# A nanobody against the strands and adjoining helix of a Crp/Fnr regulator

A lone tryptophan marks this site on a Crp/Fnr family transcriptional regulator from Micrococcales. It sits on a strand, near an aspartate and a helix bearing basic side chains.

Target sequence: MDDVTALLAQARADVTAQSTATVAQRVATTLLRLAEKFGQDSSSGATLIQLPLSRTDLAGMTGSTPESVSRVMSQLRKDGIIDSGRRWTAILDGDRLLATVAASA

Starting nanobody (VHH), numbered sequentially rather than by an antibody scheme: EVQLVESGGGVVQPGGSLRLSCAASGSTSGIITMAWYRQAPGKQRELVALIHRSGATVSADSVKGRFTISRVNAKDTVYLQMNSLRPEDTALYYCYMRQQRPGGEVDYWGQGTLVTVSS

Co-folded model of the target and the binder:
Amino acid sequence: MDDVTALLAQARADVTAQSTATVAQRVATTLLRLAEKFGQDSSSGATLIQLPLSRTDLAGMTGSTPESVSRVMSQLRKDGIIDSGRRWTAILDGDRLLATVAASA
Amino acid sequence: EVQLVESGGGVVQPGGSLRLSCAASGSTSGIITMAWYRQAPGKQRELVALIHRSGATVSADSVKGRFTISRVNAKDTVYLQMNSLRPEDTALYYCYMRQQRPGGEVDYWGQGTLVTVSS
């Protein structure tokens, strides 16, 4: 019942810590942390996050705009790193998502 | 254009098994995601399981360990093996596919196949 409230509080703290990272790095970090707390792992190594995450929600969590988040999410989907639907996000390739966090620009 | 035809629904006792199948036909190149969704009366349609063209699969927590999504011959047919069925699995089950086309992605939905699990 209070998972969403705790999620929002943690995301706000994460935004402060990520103030120097790119939007792509901040989105990737946020998705990995959500996967750790709420994800359902599969035998294929993919992880399903069954939370309704709007682009507005992710923008708030990452200190960015819905447009910037949408571009990042779109590129991650094109690259096969994630997939998403209305009430879920799947991390298809966690190693490549982690590489996005580590990339320096 | 892609057309989806589901089959395999029916009435089964708790603990039983069913296998749903979905045959895709038409211009099926560029399909990225194949999935099963379900909708029980009075509830929102929810993802049950998904298989991506990369081979990655995921499933909802409520069916983990009991339902398995798979495909045969790379692109044309997707299955949902449903074991240890429970009354709460009763729903209309929809096949879904998403295709990359010039100009964007297209969603396709089947008409649904009814699964009833009754004690």
């Amino acid at each position: 019942m209070d998972d969403v409230t705790a999620l929002l509080a943690q995301a706000r703290a994460d935004v402060t810590a990520q103030s120097t990272a790119t939007v792509a790095q901040r989105v990737a970090t946020t998705l990995l942390r959500l996967a750790e707390k709420f994800g359902q792992d599969s035998s294929s190594g993919a992880t399903l996050i069954q939370l309704p995450l709007s682009r507005t929600d992710l923008a708030g969590m990452t200190g960015s705009t819905p447009e910037s988040v949408s571009r990042v999410m779109s590129q991650l989907r094109k690259d096969g790193i994630i997939d998403s639907g209305r009430r879920w996000t799947a991390i298809l390739d966690g190693d490549r998502l982690l590489a996005t966090v580590a990339a320096s620009a | 254009e892609v057309q989806l035809v589901e089959s395999g629904g029916g009435v089964v006792q708790p603990g039983g098994s069913l296998r749903l199948s979905c045959a895709a036909s038409g211009s099926t190149s560029g399909i990225i995601t194949m999935a099963w969704y379900r909708q029980a009366p009075g509830k929102q349609r929810e993802l049950v399981a998904l298989i991506h063209r990369s081979g990655a699969t995921v499933s909802a927590d409520s069916v983990k360990g009991r339902f398995t999504i798979s495909r045969v011959n790379a692109k044309d047919t997707v299955y949902l093996q449903m074991n240890s069925l429970r009354p709460e699995d009763t729903a209309l089950y929809y096949c879904y596919m998403r295709q990359q086309r010039p100009g964007g992605e297209v969603d396709y939905w089947g008409q649904g196949t009814l699964v009833t699990v009754s004690s």

The structures were predicted and the binding outcomes computed from them; neither was measured.

At the start, binder Y37, L47 and L50 met the tryptophan, target W88. CDR2 lay against target A46, L48, A90 and L92, while CDR3 formed salt bridges with target R77 and D83. Each design was made from, and compared with, the best so far, called the working design. All mutations are in the binder.

## CDR1 and CDR2 along the strands

As a variant of the starting nanobody, T33S was predicted to be a stronger binder. This CDR1 position hydrogen-bonded to target D83 both before and after. Serine keeps the hydroxyl and drops a methyl group, which may let it approach the carboxylate more freely. T33S became the working design.

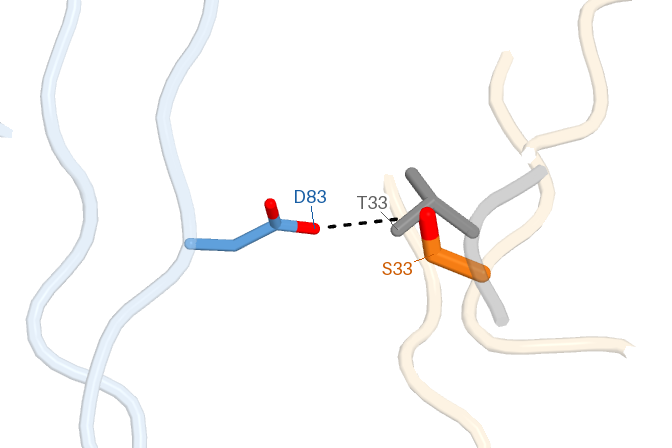
T33S beside target D83, with the old side chain gray, the new one orange and target residues blue. These views use one predicted model apiece and draw its polar contacts as dashes; the discussion ignores those that don't recur across predictions.

The computed call for A56S was a large loss. Binder A56, in CDR2, had rested against target L92, and the serine variant could not be placed reliably on the target. The contacts did not explain so large an effect from one added hydroxyl.

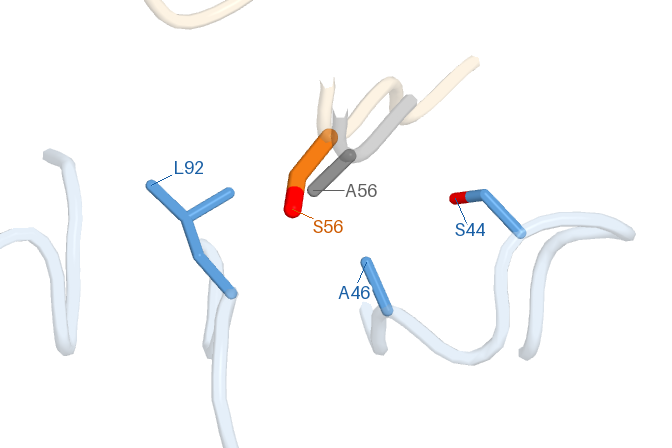
A56S with target S44, A46 and L92.

L50I+A56G+R98G was predicted to be a major setback. Binder I50 touched target D83 as well as W88, but G56 only grazed target L92, and G98 gave up the CDR3 salt bridge to target D83. The nanobody shifted, gaining contacts with the helix at target S74 and R77 while losing others at S42, Q50 and A90. The removed side chains may have been needed, though no single mutation could be blamed.

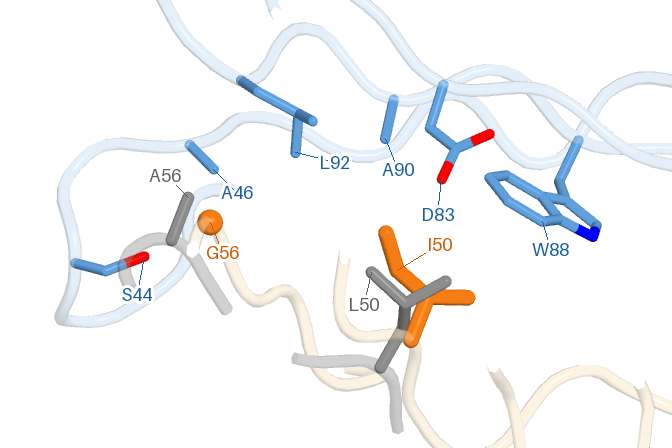
L50I and A56G with target S44, A46, D83, W88, A90 and L92.

The S33G form was predicted to grip the target less tightly. Without a side chain, the position lost its hydrogen bond to target D83 and made no lasting contact. Serine's advantage therefore seemed to depend on its polar group and not merely on its small size.

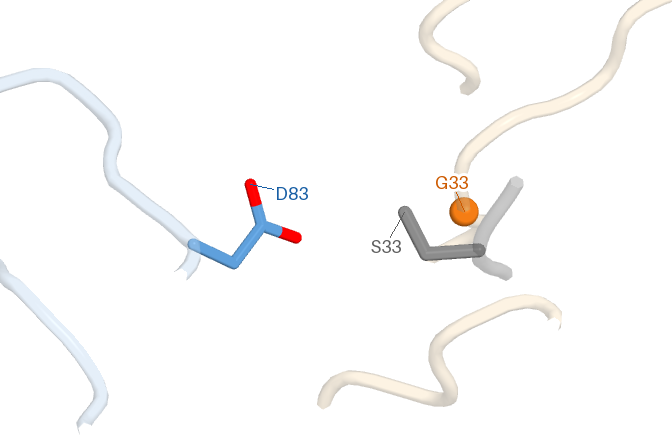
S33G beside target D83.

## The charged patch and the neighbouring CDR2 contacts

The complex with the E105T variant was modelled as binding far less tightly than the working design. Binder E105, in CDR3, had formed a salt bridge with target R77, and the variant had no dependable binding geometry. Threonine is short and neutral, so the loss of that charge pair was a plausible cause.

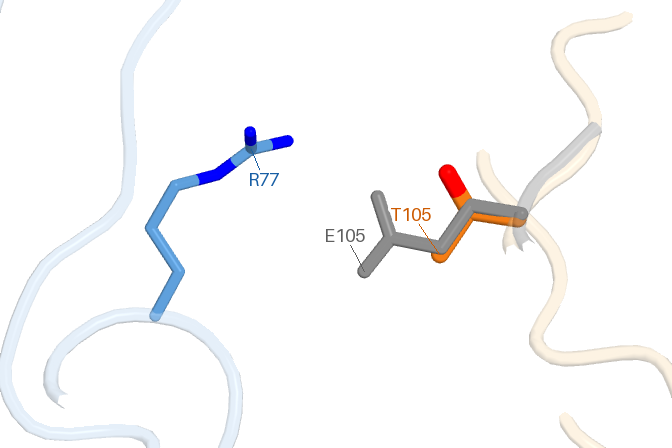
E105T near target R77, with the variant laid onto the earlier design's pose.

After S33I+T57L+V58D, predicted binding was greatly reduced, and no trustworthy arrangement of the complex emerged. Isoleucine could not keep the hydrogen bond from binder position 33 to target D83. Aspartate put a charge where binder V58 had nestled among target A46, L48 and A90. Binder T57 had bonded to target S42 and S44 through backbone contacts, making the effect of leucine harder to judge.

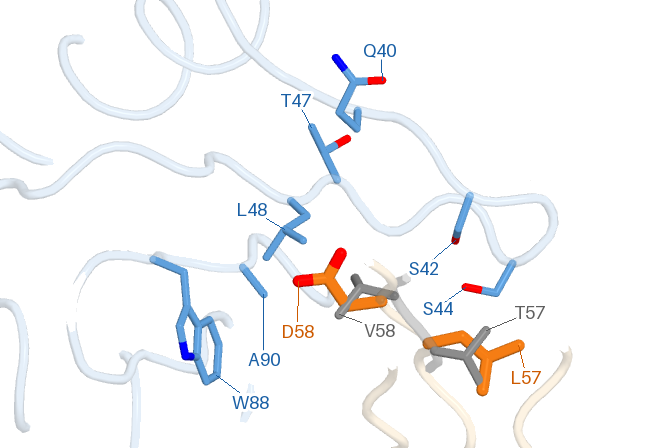
V58D and T57L laid onto the earlier design's pose, with target Q40, S42, S44, T47, L48, W88 and A90.

S33N was predicted to be about as effective a binder as the working design. Asparagine kept the hydrogen bond to target D83, while binder H52 gained contact with D83 and binder R98 bonded to the backbone of target S84. A small hydrogen-bond donor thus appeared to suit position 33. The added contacts brought no clear benefit, and serine was retained.

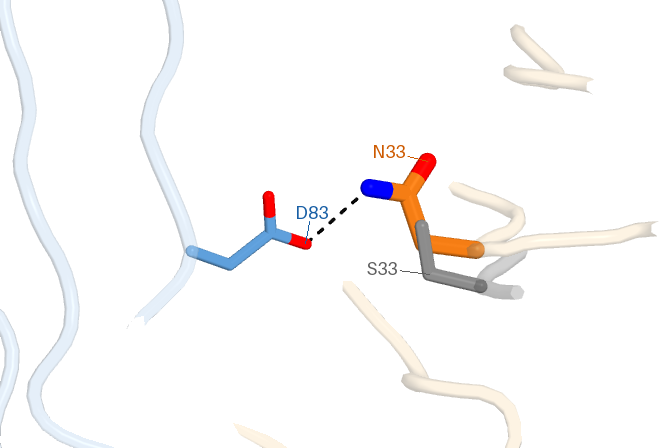
S33N beside target D83.

The computed call for R53Y+V58D+R98D was a loss. The nanobody adopted a different pose. Binder Y53 lay against target R77, whereas R53 had only brushed K78. Binder D58 exchanged valine's nonpolar contacts for a hydrogen bond to target S42. Binder D98, no longer able to pair with target D83, met G85 and R86 instead. These new contacts apparently did not make up for those surrendered.

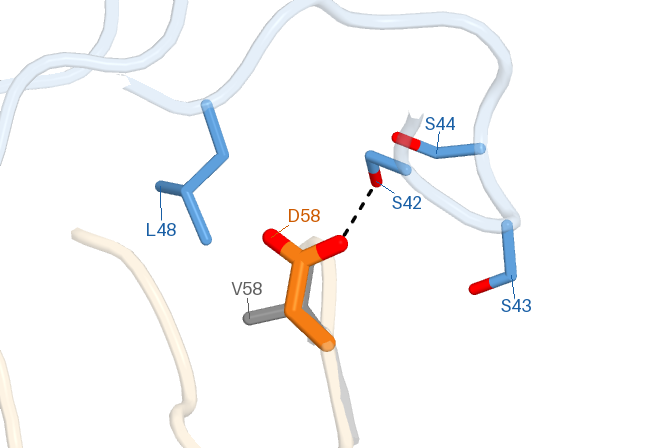
V58D with target S42, S43, S44 and L48, with the old binder laid onto the new pose.

L50W+A56N+E105D was likely a severe setback for predicted binding, and the variant could not be positioned with confidence. Larger side chains replaced binder L50 against target W88 and binder A56 against target L92, while the acid reaching target R77 was shortened. Crowding, a stretched salt bridge or both could have been responsible.

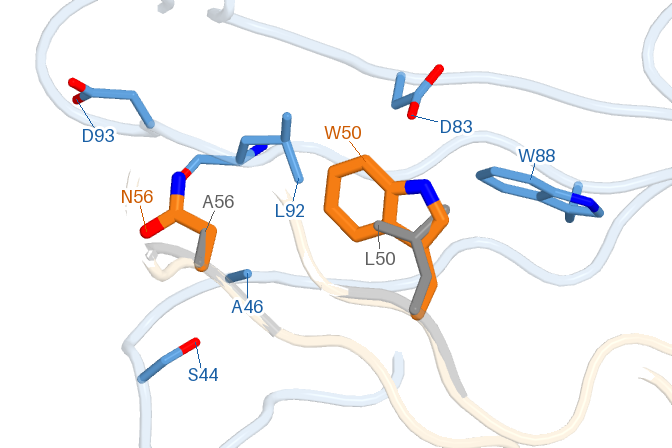
L50W and A56N laid onto the earlier design's pose, with target S44, A46, D83, W88, L92 and D93.

The V58I+R98Q+E105Y form was predicted to grip far less tightly. Its placement was too uncertain to assign contacts. Neutral residues replaced the CDR3 partners of target D83 and R77, and isoleucine added bulk beside target A46, L48 and A90. The missing salt bridges offered a likely explanation, but their effect was not isolated.

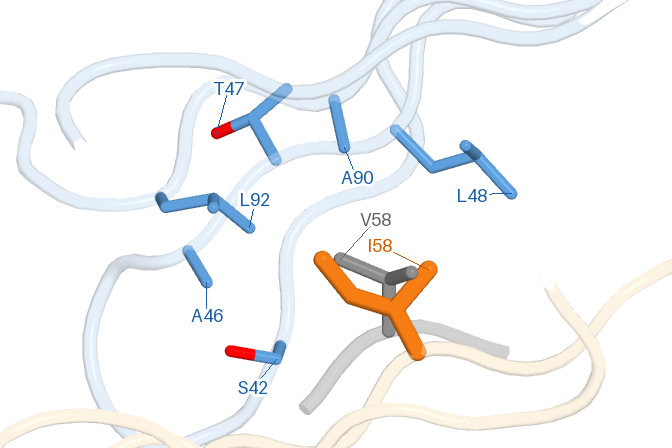
V58I with target S42, A46, T47, L48, A90 and L92.

The complex with R53L+R98F+E105D was modelled as binding less tightly. Binder L53 made no lasting contact, F98 leaned on target R77 in place of the salt bridge to D83, and D105 lost R77 and only skimmed target S74. The pose shifted, adding CDR1 contacts with R77 but losing contacts with target S42, Q50 and A90. Keeping a negative charge at position 105 did not preserve its salt bridge in this combination.

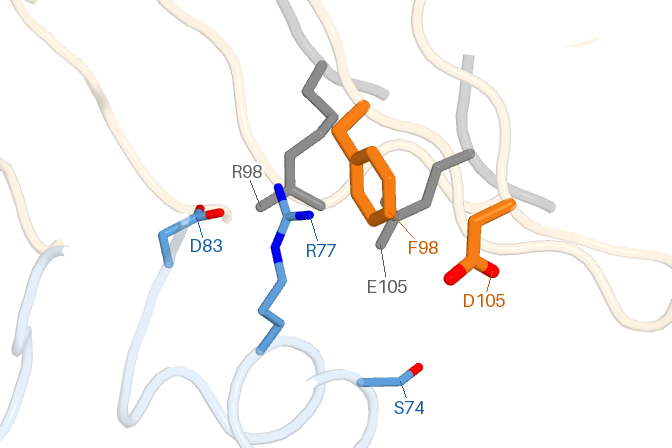
R98F and E105D with target S74, R77 and D83.

## CDR2 at the end of the helix

After S29F+S54T+A56S, predicted binding improved. Binder position 29, in CDR1, made no steady contact before or after. Binder T54 lightly touched target D79 and G80, which serine had not, and S56 kept the contact with target L92.

The pose shifted: binder L50 reached target D83, and binder H52 met target G80 and hydrogen-bonded to the backbone of R77. The backbone bonds to target S42 and Q50 were lost. A56S had fared very poorly alone, so its effect evidently depended on the accompanying mutations, perhaps through this repositioning. All three were carried forward in the new working design.

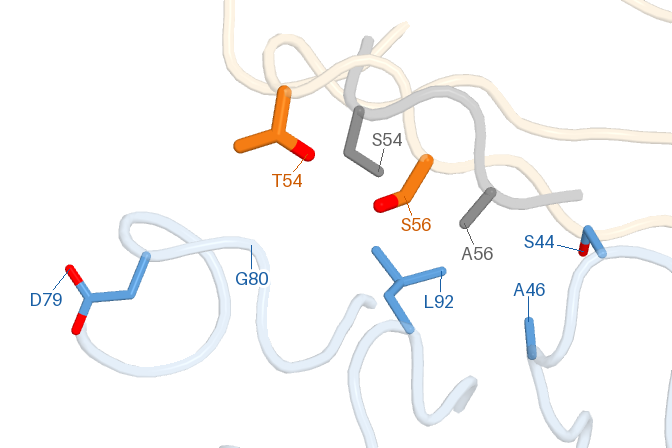
A56S and S54T with target S44, A46, D79, G80 and L92.

As a variant of this working design, T54Y was predicted to be a much weaker binder. Tyrosine lay against target D79 more fully than threonine had. However, binder R53 lost a hydrogen bond to the backbone of target K78, binder R98 lost its close fit against R77, and binder L47 left target L48. The bulky ring may have pushed the neighbouring contacts apart.

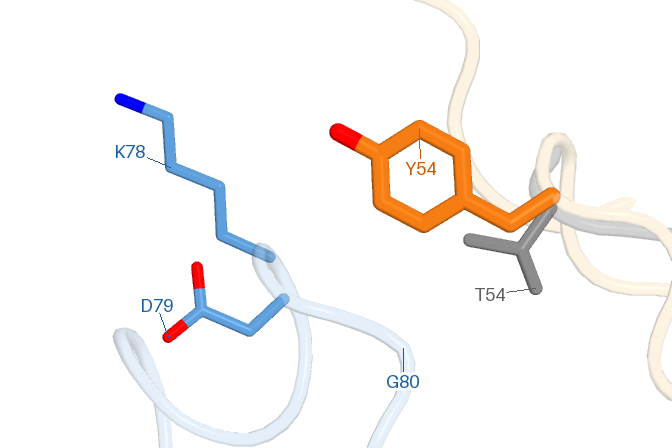
T54Y with target K78, D79 and G80.

## The nonpolar patch and its polar border

The computed call for S56A+V58I+R98K was a large loss. Binder A56 still touched target L92, and K98 kept the salt bridge to D83 and the bond to the S84 backbone, though it no longer rested against R77. Binder I58 met target W88 and A90 but lost valine's contacts with A46, L48 and L92. The contact from binder L47 to target L48 and the bond from binder E105 to target S74 also disappeared. Even conservative mutations, taken together, seemed to spoil a close fit.

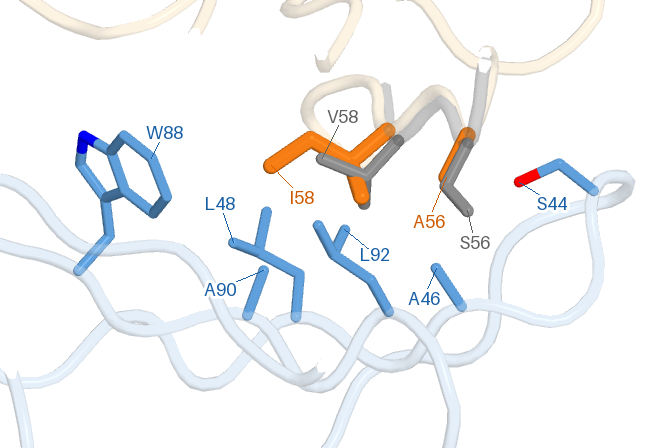
V58I and S56A with target S44, A46, L48, W88, A90 and L92.

S33N+L50F+R53I was predicted to be a major setback and yielded no reliable model of the complex. Asparagine had been tolerated beside target D83 in the earlier working design, which cast more suspicion on the other mutations. Phenylalanine may have crowded the space that binder L50 filled by target D83 and W88. Isoleucine lacked the polar side chain of binder R53, which had bonded to the target K78 backbone.

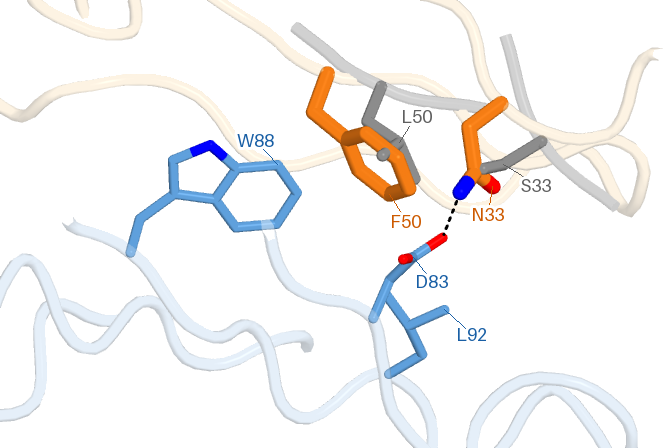
L50F and S33N with target D83, W88 and L92.

The L50I+T57V+V58N form was predicted to hold the target far less tightly, with no settled pose. Isoleucine changed the shape presented to target D83 and W88, and valine removed the hydroxyl of binder T57, whose contact with target S44 involved the backbone. Asparagine brought a polar amide to the nonpolar patch of target A46, L48, A90 and L92, a plausible but untested cause by itself.

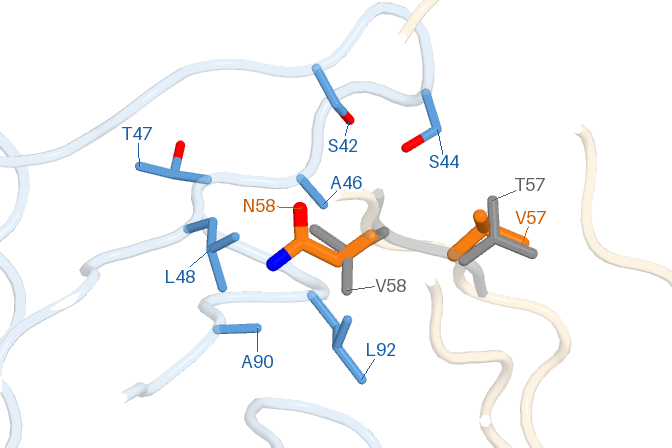
V58N and T57V laid onto the earlier design's pose, with target S42, S44, A46, T47, L48, A90 and L92.

The complex with E105R was modelled as binding far less tightly, and its geometry was uncertain. Binder E105 had hydrogen-bonded to target S74 and paired with R77. Arginine would bring a positive charge toward target R77 and K78. Together with E105T, this suggested a need for an acid here.

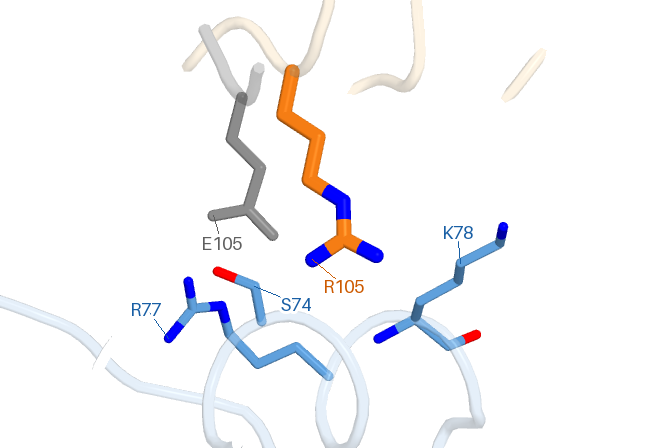
E105R with target S74, R77 and K78.

## What the target favors

The best design was S29F+T33S+S54T+A56S. It was predicted to bind far better than the starting nanobody, with moderate confidence in the modelled interface.

Final sequence: EVQLVESGGGVVQPGGSLRLSCAASGSTFGIISMAWYRQAPGKQRELVALIHRTGSTVSADSVKGRFTISRVNAKDTVYLQMNSLRPEDTALYYCYMRQQRPGGEVDYWGQGTLVTVSS

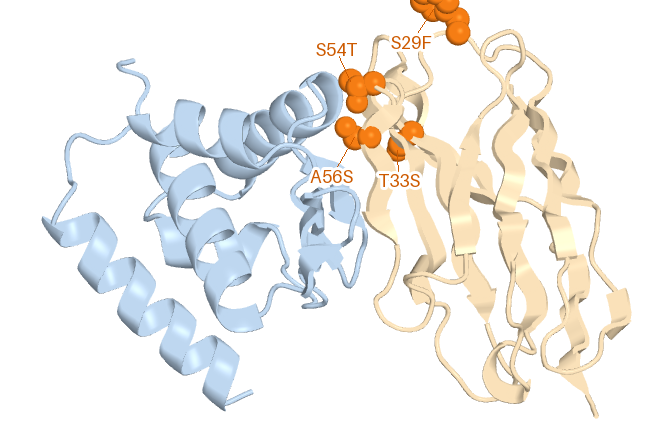
The whole final complex, with the target pale blue, the binder pale orange and side chains that differ from the start as orange spheres.

The predictions favored a small hydrogen-bond donor at binder position 33, facing target D83, and glutamate at 105, facing target S74 and R77. Single mutations supported both preferences. Arginine at binder 98, paired with target D83, leucine at 50, against W88, and valine at 58, on the patch around A46 and A90, also appeared important, although they were changed only in combinations. The framework contacts, including binder Y37 and L47 with target W88, were never directly tested.

At the end of the helix, the predictions favored a compact residue at binder 54, with H52 and R53 bonding to the target backbone. Serine at 56 was favored only alongside S29F and S54T. They argued against removing the polar group at 33, neutralizing or reversing the charge at 105, and placing a large ring at 54. Less directly, they also argued against extra bulk or polarity at 58 and reshaping the side chain at 50.